Engineer: The target is a DUF6471 domain-containing protein from Oxalobacteraceae, possibly just one domain of it: MNRRSQASEAVDWHKEANRLLRAEMVRRGVTIEQLAQQLGSMGFVESPKSLAVKVSRGKFQLAFFLQCMSAMDVDMLTVQPPRLAVGSGG

The starting design is a 68-residue minibinder: SSYSENEVLEQPGPVLLRAAYRAAGGPFVINLEEVLRRFMERAAQNPGKSAEEIFDEVMREMAEEQAQ

Where do they meet?

Analyst: The target offers helical surfaces around W13 and A17 and around L62, L66 and M69, plus a strand from M76 to V79. The binder lays its second helix against the helical surfaces and pairs a short strand with the target's. All structures and binding outcomes here are computer predictions, not measurements.

Engineer: Binder Y21, in the second helix, rests against target W13 and hydrogen-bonds to target E16. What does Y21W do?

Analyst: Predicted binding is about the same, so tyrosine stays. Tryptophan keeps target W13 and reaches P81, P82 and L84, but loses the hydrogen bond. The added surface may just offset that loss.

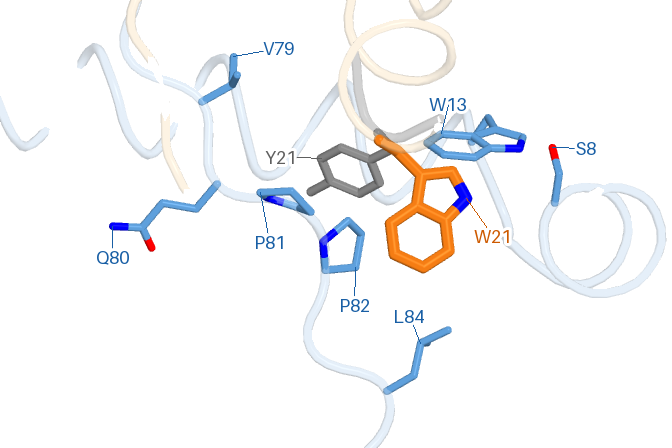
Y21W near target W13, P81, P82 and L84, with the old side chain gray, the new one orange and target residues blue. The close-ups each come from a single predicted structure, whose polar contacts are dashed; the text goes by what most predictions agree on, which may be fewer bonds.

Engineer: What about P14S/F28L? Binder P14 touches target W13, H14 and A17, while F28, in the binder's strand, shares a backbone hydrogen bond with target V79.

Analyst: This mutant is expected to be a stronger binder and becomes the best design so far. Serine touches only target W13, and leucine keeps the backbone bond. The contacts don't explain the gain, and neither change can be credited alone.

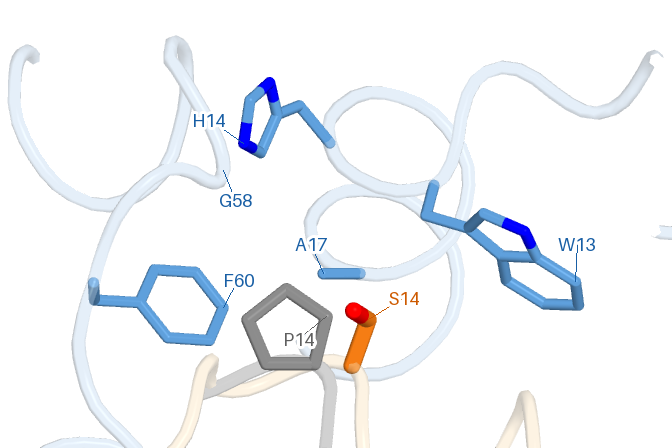
P14S beside target W13, H14 and A17.

Engineer: Binder G13, early in the second helix, bonds to the backbone of target F60. How does G13A fare?

Analyst: A stronger binder is expected, and the change is carried forward. Alanine retains the bond and meets target F60 and F65, while some neighboring contacts rearrange. Its methyl probably fills a small hydrophobic space, and alanine also favors a helix more than glycine does.

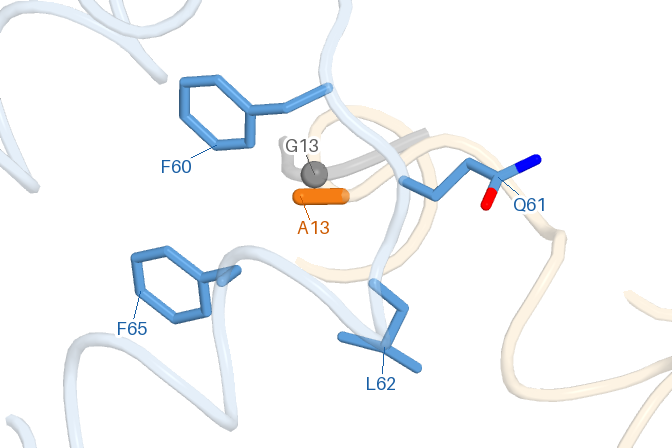
G13A beside target F60 and F65.

Engineer: Take L17I/N31D/I54L. Binder L17 touches target W13, E16 and A17, and binder N31 touches target M76. I54, in the binder's fourth helix, has no lasting target contact.

Analyst: Together they are expected to make a stronger binder, so all three are kept. Binder I17 now meets target A17, L20 and F65, a more hydrophobic set that may suit its branched shape. Binder D31 still touches target M76 and binder L54 stays off the interface, though either could contribute.

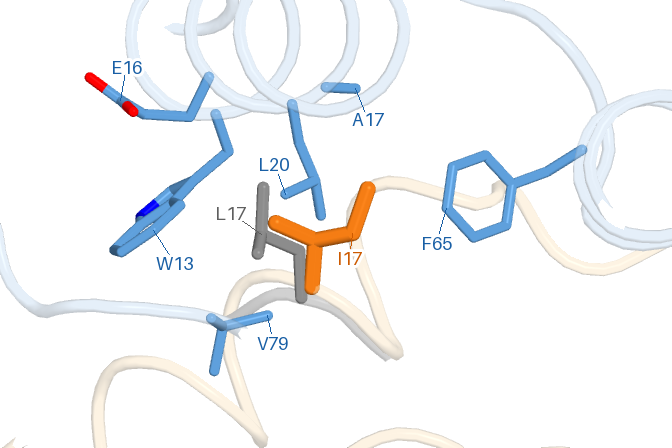
L17I among target W13, A17, L20 and F65.

Engineer: And Y21N/D31F/L32R? Binder Y21 now lies against target W13, V79, P81 and P82, and D31 against target M76. L32, in the binder's third helix, contacts target L66, M69 and L77 and bonds to the backbone of target D75.

Analyst: That is expected to be a far weaker binder. Asparagine retains only target W13, and phenylalanine stays on target M76. Arginine keeps the backbone bond and target L66 but loses M69 and L77. Removing an aromatic ring and putting a charge in a hydrophobic patch are both plausible costs.

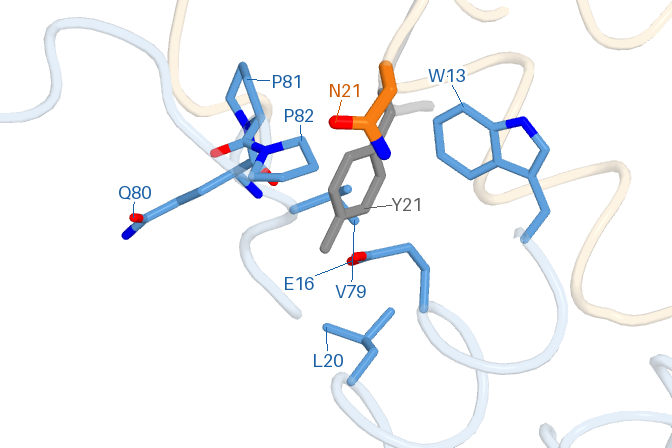
Y21N near target W13, V79, P81 and P82.

Engineer: L9Y/L32I alters that same leucine, along with L9 in the binder's first helix, which touches target A63 and bonds to the backbone of target L62 and A63.

Analyst: The expectation is a weaker binder, so both leucines stay. The backbone bonds survive and tyrosine adds target L66, while isoleucine gives up that residue and touches target D75. Branching near the backbone may fit position 32 poorly, but the tyrosine could also be responsible.

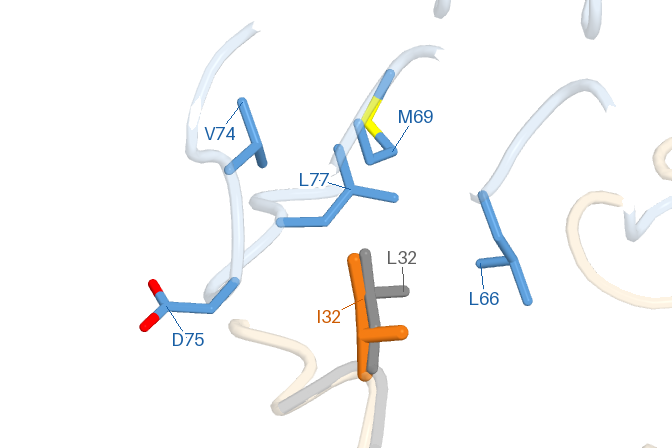
L32I near target L66, M69, D75 and L77.

Engineer: What of L16I/A24L/L28F? Binder L16 touches target L62, loop residue A24 touches target P81, and L28 both contacts and bonds to target V79.

Analyst: It is expected to be a much weaker binder. Isoleucine keeps target L62, the new leucine moves to target V79, and phenylalanine keeps only the backbone bond. Binder I17 loses target F65, and binder L36 loses target L66. Extra bulk around target V79 may disturb the wider fit.

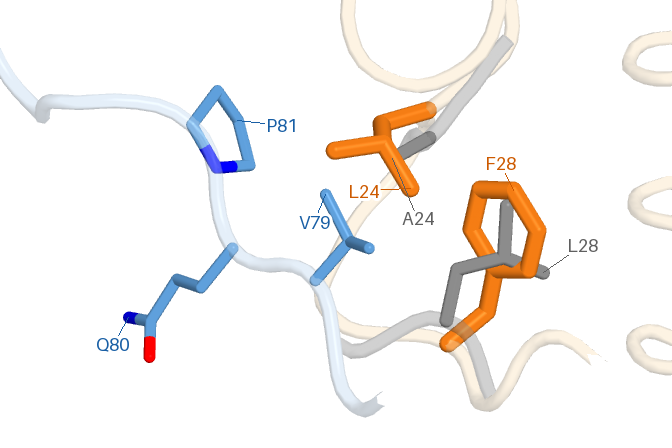
L28F and A24L near target V79, Q80 and P81.

Engineer: Binder R18 lies against target W13 from the second helix, and L28 sits on target V79. How does R18M/L28V compare?

Analyst: A weaker binder is expected, and neither change is kept. Both new residues hold their partners, although binder I17 loses target F65 and binder Y21 gains target E16. The local contacts offer no clear cause.

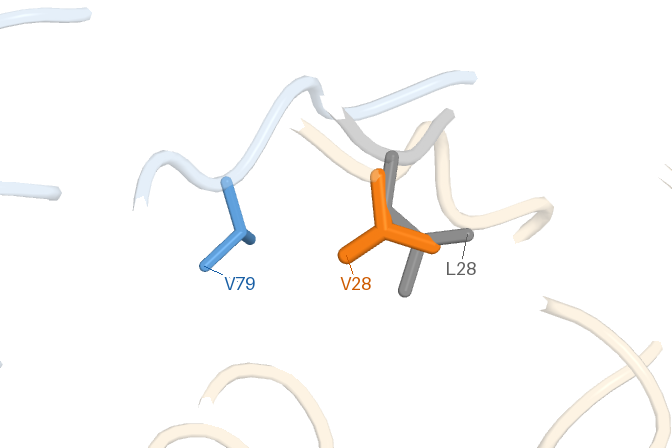
L28V beside target V79.

Engineer: What if binder L16, against target L62, becomes aromatic through L16F?

Analyst: Expected binding hardly moves, so leucine stays. The ring still touches target L62, and binder I17 loses target F65. That loss alone therefore seems insufficient to explain the setbacks in other mutants.

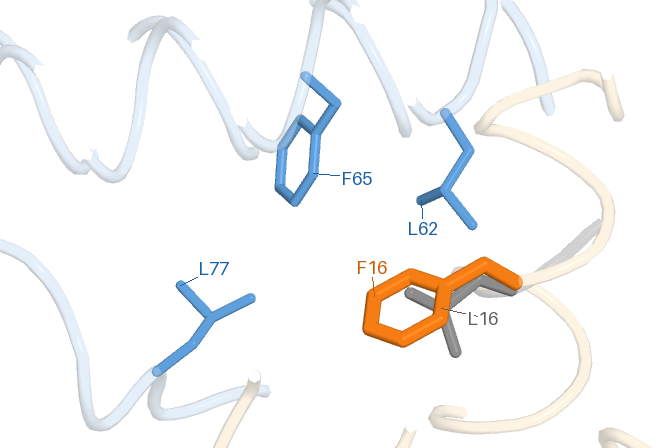
L16F near target L62, F65 and L77.

Engineer: In the binder's strand, V29 touches target M76. What does V29T give?

Analyst: It is expected to be neither a stronger nor a weaker binder and is not adopted. Threonine keeps target M76 and adds a hydrogen bond to target T78. That bond may only repay the cost of taking the hydroxyl out of water.

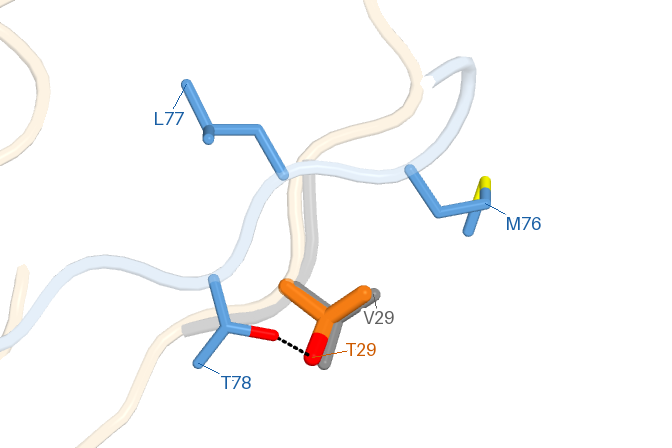
V29T beside target M76 and T78.

Engineer: Consider Q11G/R18F/P27F. In the binder's loops, Q11 bonds to the backbone of target L62 and P27 touches target Q80. Binder R18 rests on target W13.

Analyst: This mutant is expected to be a far weaker binder. Those contacts persist, and the phenylalanines at 18 and 27 add target V11 and T78 respectively. Introducing glycine and removing proline may loosen the loops by more than the new contacts can repay.

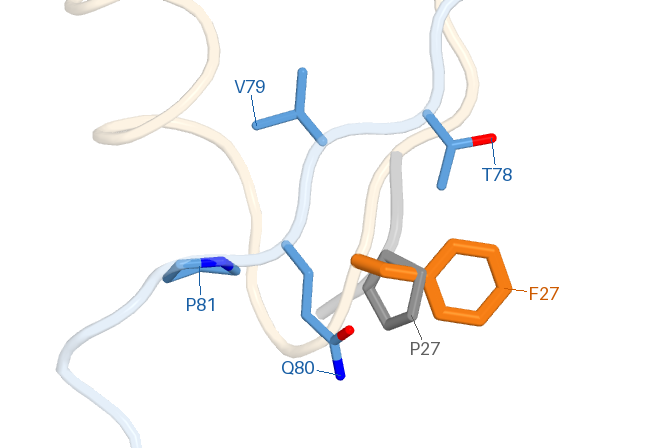
P27F near target T78 and Q80.

Engineer: How about L16M/V29T/A43S? Binder L16 touches target L62 and V29 touches target M76, while A43, in the binder's third helix, has no regular target partner.

Analyst: The combination is expected to be a stronger binder and is now the best design so far. Methionine spans target L62 and F65, threonine again bonds to target T78, and binder A13 gains target L62. Serine stays off the interface. Since V29T alone is neutral, the flexible methionine is a plausible contributor, but no mutant isolates it.

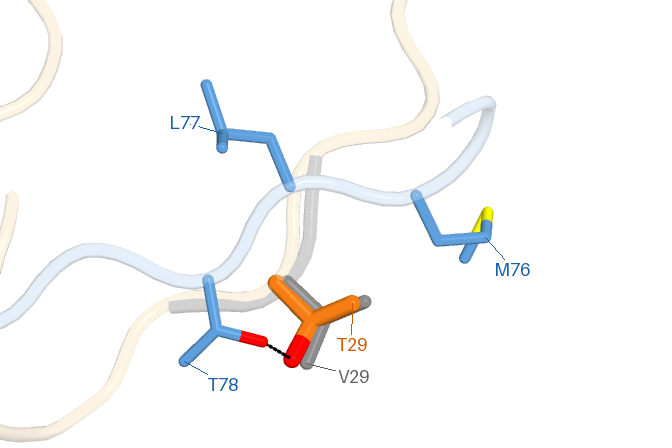
V29T along target M76, L77 and T78.

Engineer: Binder E10 touches target Q61, A24 touches target P81, and L28 bonds to the backbone of target V79. What happens with E10P/A24V/L28K?

Analyst: A much weaker binder is expected. Valine adds target V79 and lysine keeps the backbone bond, but proline only grazes target Q61. Binder L9 also loses its backbone bonds to target L62 and A63. Proline, which lacks an amide hydrogen, may distort the end of the first helix.

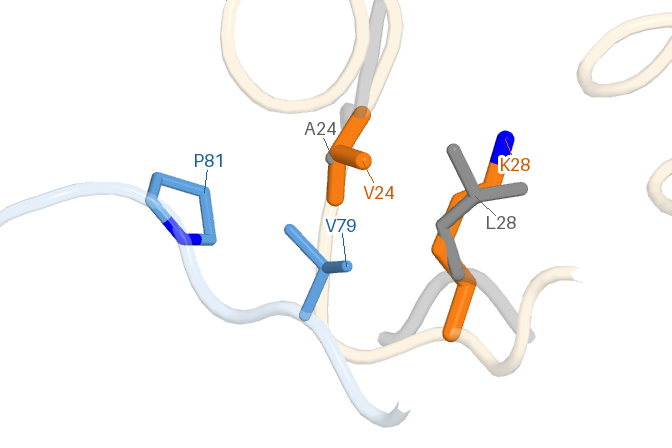
L28K and A24V near target V79 and P81.

Engineer: And P27L/L28F/L36I? Those binder residues meet target Q80, V79 and L66 respectively.

Analyst: Predicted binding is essentially level, so the best design so far stands. Each keeps its partner, phenylalanine adds side-chain contact with target V79, and binder A13 loses target L62. These positions seem to tolerate such hydrophobic swaps, unless opposing effects cancel.

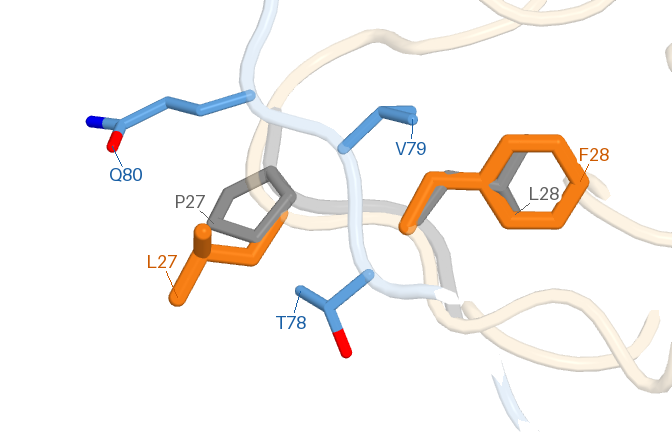
L28F and P27L beside target T78, V79 and Q80.

Engineer: What about Q11P/P12A/D31R? Binder Q11 bonds to the backbone of target L62, P12 brushes target F60, Q61 and L62, and D31 touches target M76.

Analyst: The result is expected to be a far weaker binder. The changed residues keep similar contacts, but binder L9 loses its bond to target L62 and binder E10 leaves target Q61. Moving the proline may reshape the loop, though the charge reversal at 31 could matter too.

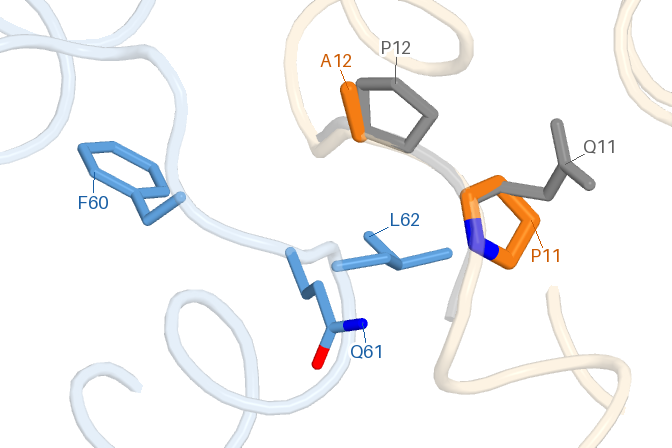
Q11P and P12A beside target F60, Q61 and L62.

Engineer: Take S14M/I17W/I30Y. Binder S14 touches target W13, and I17 sits against target A17, L20 and F65. Binder I30 touches target V79 and bonds to the backbone of target L77.

Analyst: Here a much weaker binder is expected. Methionine and tyrosine keep the old partners, but tryptophan lies against target W13 and V79 through P82. The binder shifts on the target, and its L9 loses its backbone bonds. Tryptophan is probably too large for the space isoleucine fills, although all three changes add bulk.

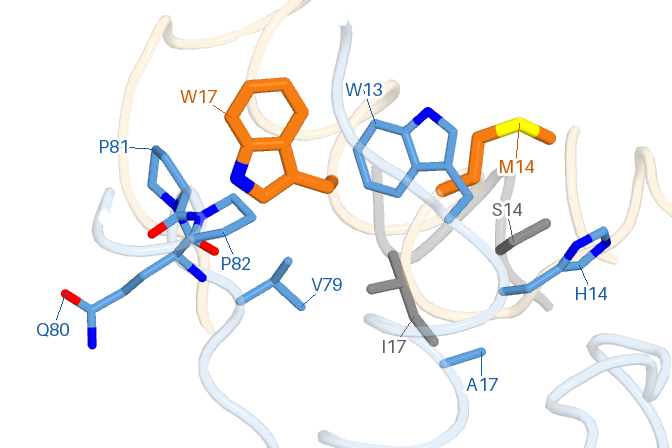
I17W and S14M near target W13, A17, V79 and P81.

Engineer: Binder P12 only skims target F60, Q61 and L62. What does P12R do?

Analyst: It is expected to bind about equally well, and proline stays. Arginine lies along target K59 and hydrogen-bonds to its backbone. Restraining a long side chain near another positive charge may cancel the benefit.

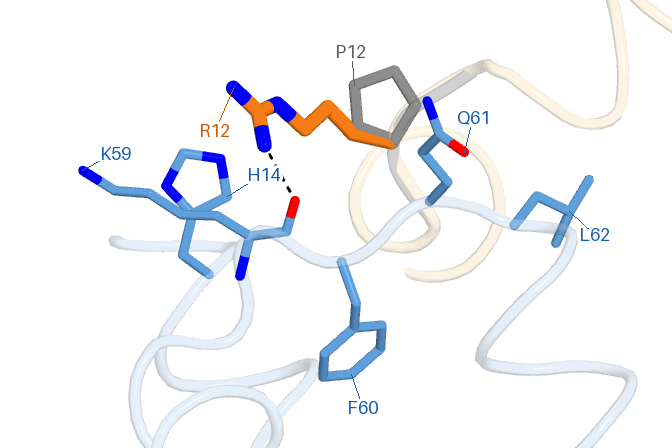
P12R near target K59, F60 and Q61.

Engineer: And Q11H/R18Y/L32A? Binder Q11 bonds to target L62 and R18 touches target W13. Binder L32 contacts target L66, M69 and L77 and bonds to target D75.

Analyst: This is expected to be a far weaker binder. Histidine and tyrosine preserve their contacts, but alanine scarcely reaches target L66 and loses the rest, including the backbone bond. Emptying that hydrophobic patch is the likeliest cause, though the other changes may share the blame.

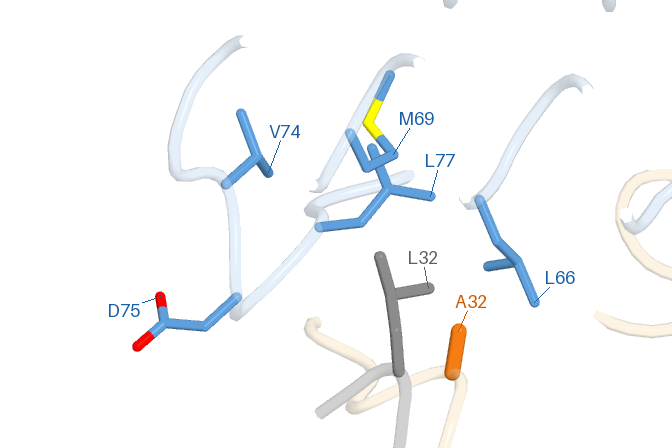
L32A near target L66, M69, D75 and L77.

Engineer: Which design comes out best overall?

Analyst: The one carrying G13A/P14S/L16M/L17I/F28L/V29T/N31D/A43S/I54L. It is expected to be a far stronger binder than the start, and its interface is predicted with confidence. Its sequence is: SSYSENEVLEQPASVMIRAAYRAAGGPLTIDLEEVLRRFMERSAQNPGKSAEELFDEVMREMAEEQAQ

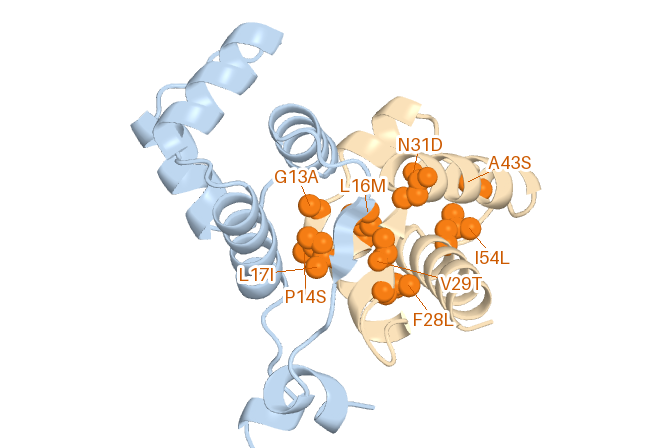
The final complex, with the target pale blue, the binder pale orange and side chains that differ from the start as orange spheres.

Engineer: So what does this target want from a binder?

Analyst: The predictions favor closely fitted hydrophobic side chains around target L20, L62 and F65: a small alanine at binder position 13, a flexible methionine at 16 and isoleucine at 17. Of these, only alanine has its benefit shown in isolation. They also favor an aromatic ring at 21 against target W13 and P81, and leucine at 32 against target L66, M69 and L77. Backbone hydrogen bonds frame this core, joining binder 9, 11 and 13 to target F60, L62 and A63, and binder 28, 30 and 32 to target V79, L77 and D75.

The warnings come from combined changes, so they are less certain. The predictions disfavor a charged or tiny residue at binder 32, a small polar one at 21, tryptophan at 17, added bulk at 24 and proline at 10 or 11. Every mutant replacing binder Q11 or R18 also fares worse. Extra contacts at the rim bring little predicted gain by themselves, so the core fit and backbone pairing come first.